# Fitting a minibinder to a SET domain-containing protein

The starting design is a 71-residue minibinder that lays its second and third helices against its target, a SET domain-containing protein from the Parcubacteria group.

Target sequence: MQISWFNKKLETRKSPISGTGVFAKKQIARGETVAVFGGFVVDVDTLKKNKTTCPKEYKTILEIGYQITDNLIYAPTTKAQFSVIEYLNHNCDPNCGFEDAITLVAMRDIPKNTEISMDYAMCVSLKMFEMKCECGSSICRGFVHFNDWKIKELQKKYKKFFQPYIRKKIKLLNVKK

Starting binder: MEEEDEELERKVDEVGEIILNSDDPAESKAAIRRAIEIFNSTPPEDPKKGRLLARVLKLLDEFAEKWGDLP

The structures and changes in binding described here all come from computation, not experiment.

The binder's Ile36, Phe39, Leu53 and Leu60 cover a hydrophobic patch formed by target Val41, Leu72, Tyr74 and Ile102. Binder Asn40 hydrogen-bonds to the backbone of target Val41, and binder Asp61 forms a salt bridge with target Lys168. Each mutant is built on the current lead, initially this design.

## Lys49 to Met, Leu53 to Phe, Leu57 to Met

Should this mutant be considered a downgrade from the current lead? Yes, a large predicted downgrade.

Leu53 originally rests against target Tyr74 and Ile102, while Lys49 and Leu57 only graze the target. The mutant cannot be placed reliably. Phenylalanine may crowd the patch, though any of the replacements could contribute.

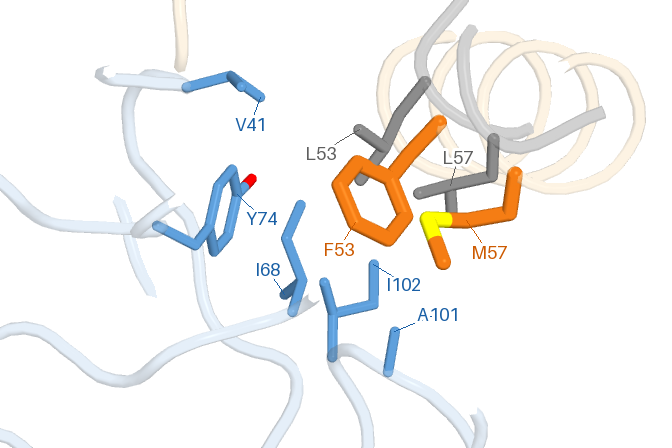
Leu53 to Phe and Leu57 to Met, with old side chains gray, new ones orange, and target residues including Tyr74 and Ile102 blue. Only one of the repeated predictions is pictured each time, with dashes for its possible hydrogen bonds; the text counts only contacts that most of the models share.

## Arg33 to Lys, Phe39 to Leu, Leu53 to Ile

What is the likely effect of these replacements? Probably no real change in predicted binding, so the lead stays.

Leu39 keeps target Val41 but loses Tyr74, Ile53 keeps target Tyr74 but loses Ile102, and position 33 still has no steady partner. New contacts from binder Pro44 to target Gly39 and Phe40 may offset the lost packing.

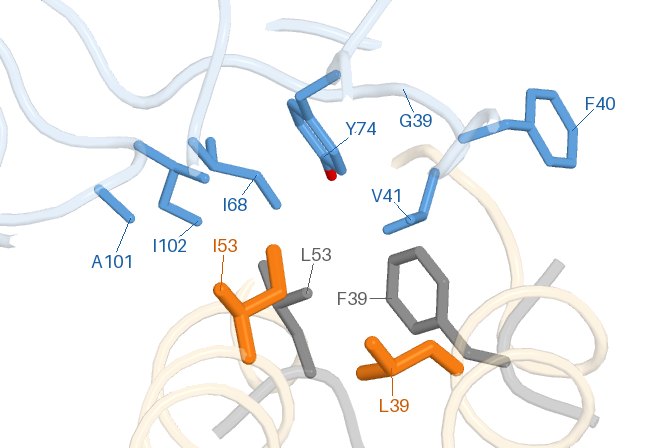
Leu53 to Ile and Phe39 to Leu beside target Val41, Tyr74 and Ile102.

## Phe39 to Trp, Leu53 to Trp

Hypothetically, would two tryptophans make binding worse or better? Far worse, the prediction says.

Both original residues lean on target Tyr74, and the mutant finds no dependable binding position. Two bulky rings may not fit around the same tyrosine.

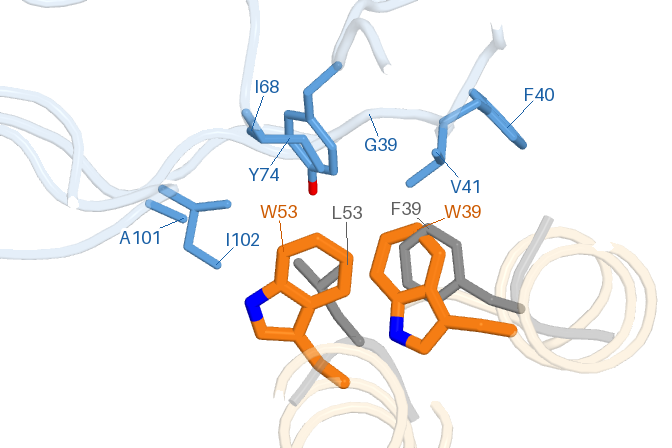
Leu53 to Trp and Phe39 to Trp near target Val41, Tyr74 and Ile102.

## Phe39 to Thr, Leu70 to His

Does this mutant enhance binding? No, it reduces predicted binding.

Threonine gives up the phenylalanine's hold on target Val41 and Tyr74. Histidine merely brushes target Asn71, whereas leucine sits against target Thr69. Lost hydrophobic packing at either site could explain the result.

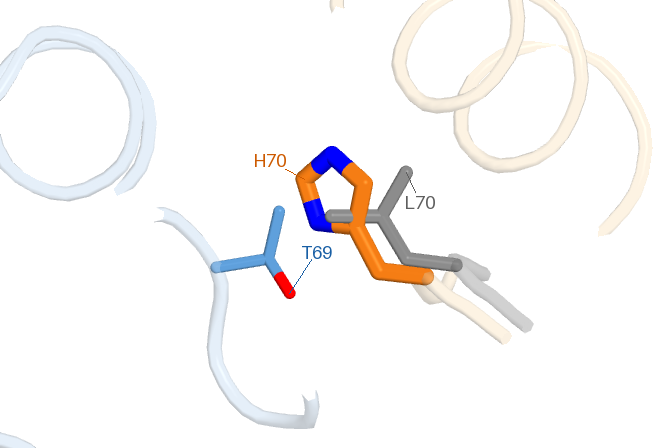
Leu70 to His beside target Thr69.

## Ile36 to Val, Asn40 to Thr

Does this pair represent an improvement? No, a large computed regression.

In the lead, Ile36 touches target Val41 and Leu72, while Asn40 lies against target Phe40 and bonds to the neighboring backbone. The mutant has no trustworthy placement. Threonine may be too short to preserve that hydrogen bond, but its effect is not isolated.

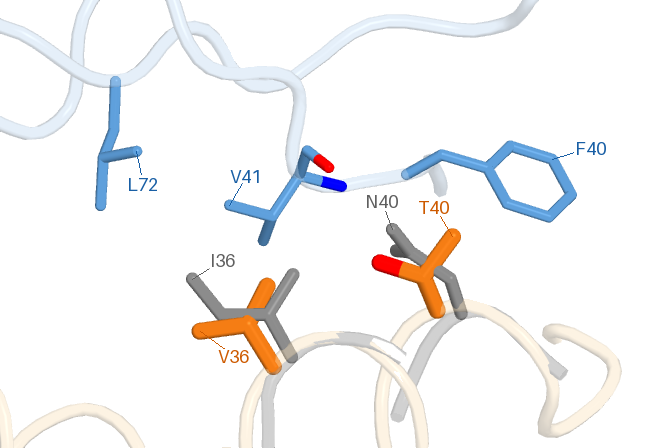
Asn40 to Thr and Ile36 to Val, laid onto the earlier pose, with target Phe40, Val41 and Leu72.

## Ile36 to Ala, Leu60 to Val

What happens to binding in this mutant? It is predicted to go up, making this the current lead.

Both positions let go of target Leu72, with Ala36 retaining target Val41 and Val60 grazing target Thr69. In the binder's tail, Leu70 gains target Lys169, and Pro71 moves its backbone hydrogen bond from target Asn71 to Thr69. These contacts do not clearly explain the gain.

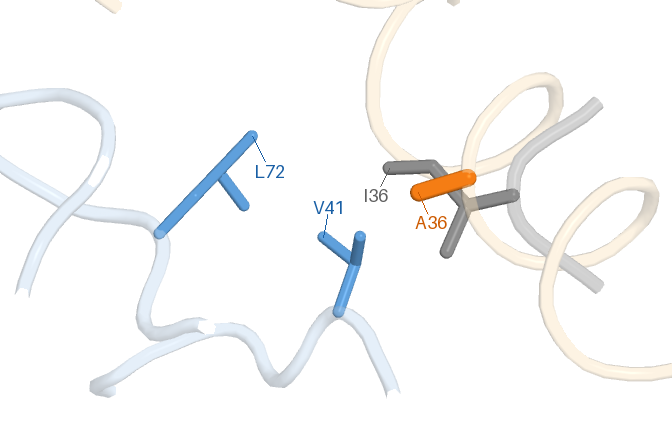
Ile36 to Ala beside target Val41 and Leu72.

## Leu57 to Trp, Gly68 to Val

Should we count these replacements as a downgrade? Yes, a severe one in the prediction.

Tryptophan keeps leucine's contacts with target Ile68 and Ala101 and adds Val41, while Val68 loses glycine's faint touch on target Leu172. The binder shifts, separating its Leu53 from target Tyr74 and breaking the salt bridge its Arg33 makes with target Asp43 in the lead. The large ring may lever it out of place.

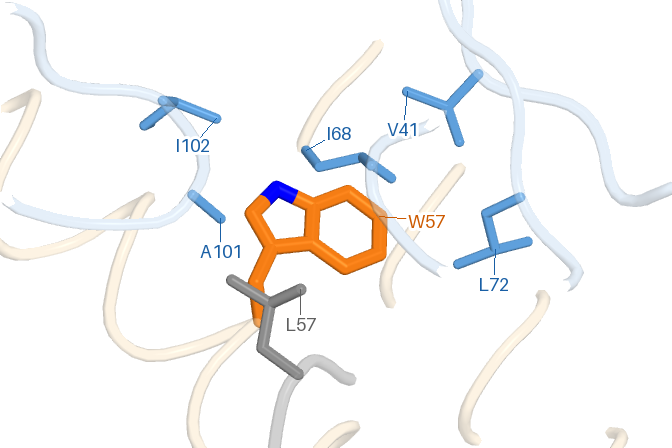
Leu57 to Trp among target Val41, Ile68 and Ala101.

## Arg33 to Lys, Leu70 to Val

What effect should we expect from this pair? A predicted gain in binding, and both replacements carry forward.

Lys33 still touches target Asp43, without arginine's salt bridge. Val70 keeps target Asp70 and Lys169 and trades Tyr165 for Lys168. The compact valine may seat the tail better, although neither replacement is tested alone.

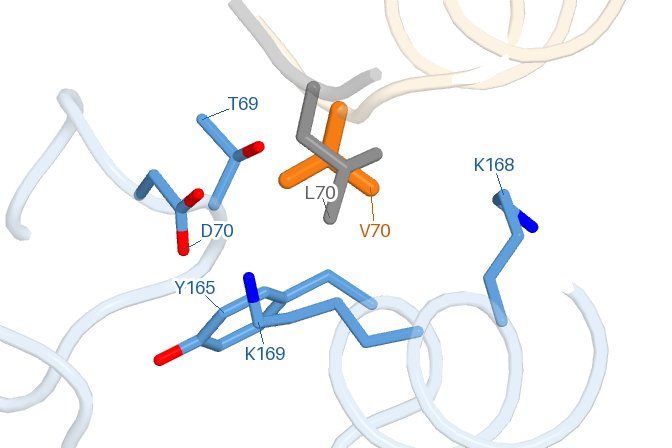
Leu70 to Val near target Asp70, Tyr165, Lys168 and Lys169.

## Glu45 to Asn, Pro71 to Arg

Would these loop replacements make binding worse or better? Much worse, as modelled.

Pro71 rests on target Thr69 and makes backbone hydrogen bonds along target Thr69, Asp70 and Asn71. Arginine holds none of these, and the binder shifts. Asn45 adds only glancing contact with the target's N-terminus. Proline's rigidity may be what positions the tail.

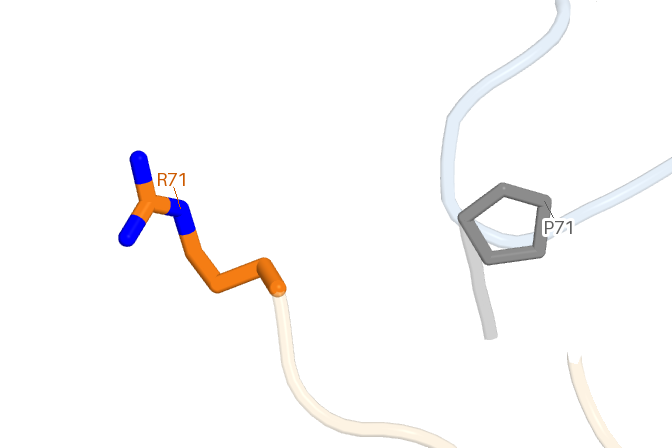
Pro71 to Arg, with the old binder laid onto the new pose and no target residue near enough to draw.

## Asp61 to Gln, Val70 to Ser

Do these replacements enhance binding? No, they sharply reduce predicted binding.

Both original residues engage target Lys168. Neutral glutamine cannot form aspartate's salt bridge, and serine offers less packing surface than valine. Either could explain why no reliable complex emerges.

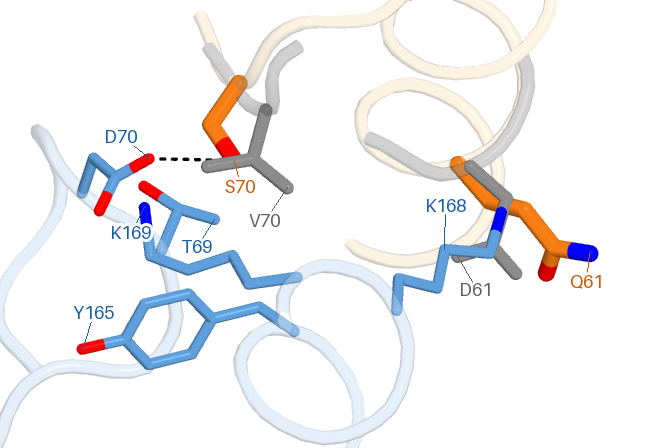
Val70 to Ser and Asp61 to Gln near target Asp70, Lys168 and Lys169.

## Leu53 to Gln, Val70 to Gly

Is this mutant an improvement? No, a steep predicted regression.

Glutamine brings a polar amide to where leucine meets target Tyr74 and Ile102. Glycine removes the side chain lying against target Asp70, Lys168 and Lys169. The binder's placement becomes uncertain, plausibly because both sites lose nonpolar surface.

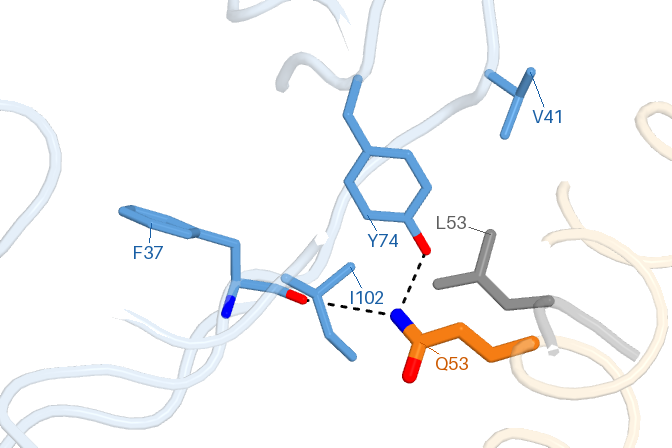
Leu53 to Gln beside target Phe37, Val41, Tyr74 and Ile102.

## Ala36 to Ile, Glu45 to Asn, Lys49 to Arg

What happens to binding with these three? It is expected to rise, and the mutant becomes the current lead.

Restored Ile36 reaches target Leu72 again. Positions 45 and 49 previously lack steady partners, but now Asn45 rests on target Ile3, and Arg49 hydrogen-bonds to target Tyr74 and the Gly39 backbone. Arginine's branched tip suits such bridging. The binder shifts, moving its Leu53 from target Tyr74 to Ile68, and the credit belongs to the combination.

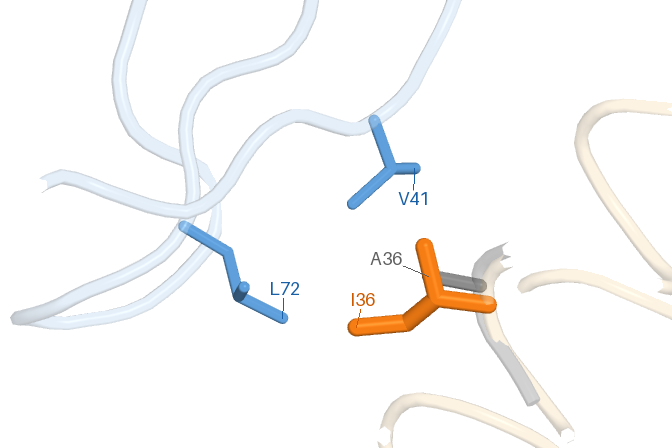
Ala36 to Ile beside target Val41 and Leu72.

## Met1 to Ser, Leu57 to Ile

Is this a downgrade from the current lead? No, a predicted upgrade, and both replacements are kept.

Ile57 retains target Ile68 and adds Thr69, while binder Leu53 regains target Tyr74. Position 1 has no steady contact before or after, so isoleucine's different branching is the likelier, though unproven, cause.

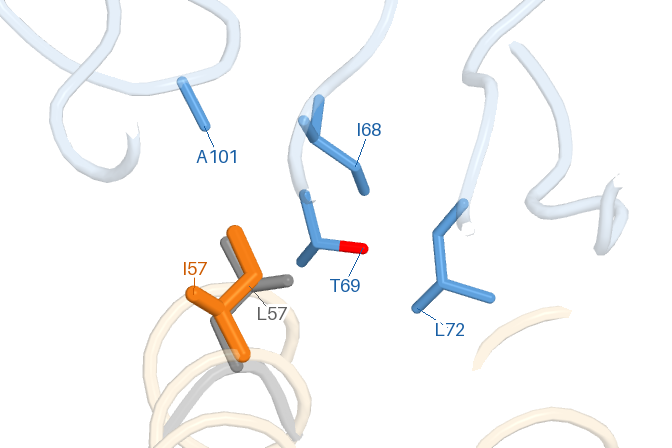
Leu57 to Ile among target Ile68, Thr69, Leu72 and Ala101.

## Phe39 to Gln, Asn40 to Phe

What is the likely effect of changing these neighbors? A large loss in predicted binding.

Glutamine removes the ring that covers target Val41 and Tyr74, and phenylalanine lacks asparagine's amide for bonding to the target's Val41 backbone. No convincing arrangement emerges, suggesting that the order of nonpolar and polar groups matters here.

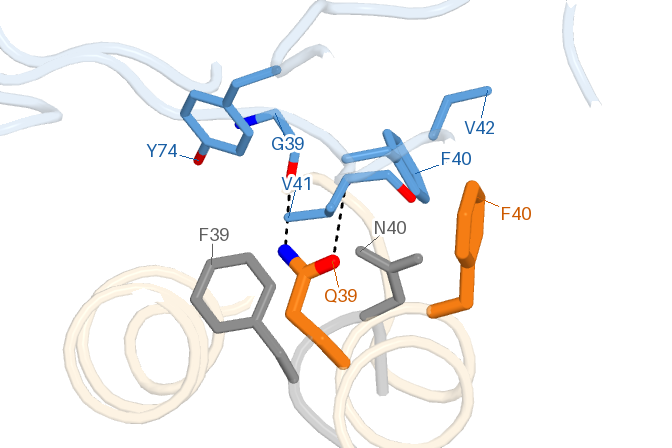
Phe39 to Gln and Asn40 to Phe near target Phe40, Val41 and Tyr74.

## Ile36 to Phe, Pro44 to Val

Would this mutant bind worse or better? Far worse, by prediction.

Phe36 keeps target Val41 and Leu72 and adds Asp43, while Val44 keeps proline's partners, target Ile3 and Phe40. Binder Lys33 gains a salt bridge to target Asp43, but binder Asn45 and Asp61 lose packing on target Ile3 and Lys168, respectively. These modest changes do not explain so large a drop.

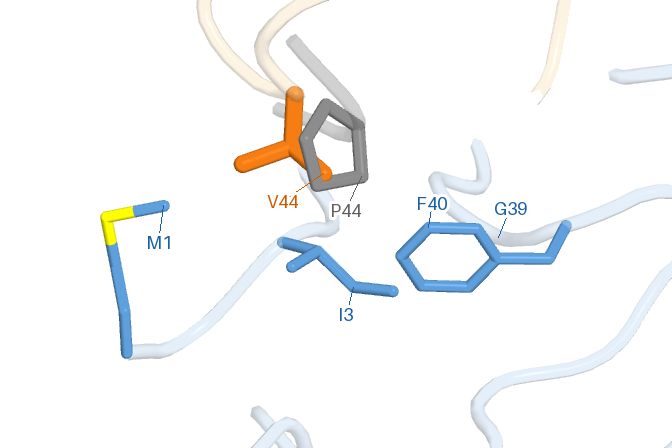
Pro44 to Val beside target Met1, Ile3, Gly39 and Phe40.

## What this target wants from a binder

The best design is the lead that emerges from Met1 to Ser and Leu57 to Ile. It also carries Lys33, Asn45, Arg49, Val60 and Val70. Its interface is modelled with confidence, and it is predicted to bind far better than the start.

Final binder: SEEEDEELERKVDEVGEIILNSDDPAESKAAIKRAIEIFNSTPPNDPKRGRLLARVIKLVDEFAEKWGDVP

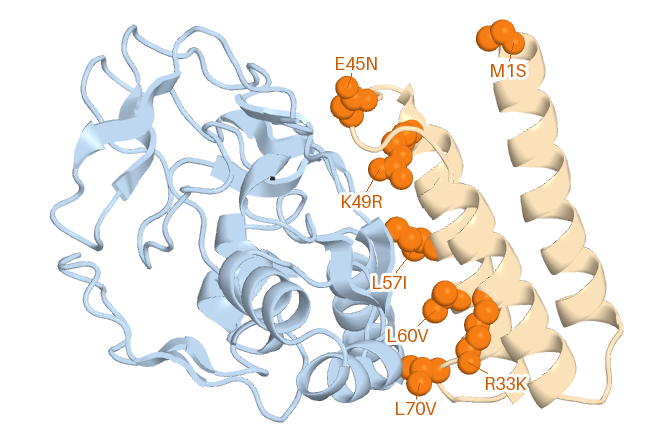
The final complex, with the target pale blue, the binder pale orange, and side chains that differ from the start as orange spheres.

The predictions favor a hydrophobic center of moderate bulk, with binder Ile36, Phe39, Leu53 and Ile57 covering target Val41, Ile68, Leu72 and Tyr74. Leucine at 39 and isoleucine at 53 appear tolerable together.

Around that center, they favor well-placed polar groups: binder Asn40 and Arg49 bonding to the target backbone, and acidic Asp61 facing target Lys168. The preferred binder also has Pro44 and Asn45 against target Ile3, compact valines at 60 and 70, and proline at 71.

Because every mutant combines replacements, single positions remain uncertain. Still, the predictions argue against aromatic bulk at binder positions 36, 53 and 57, polar side chains at 39 and 53, serine or glycine at 70, and giving up Asn40, Asp61 or either interface proline.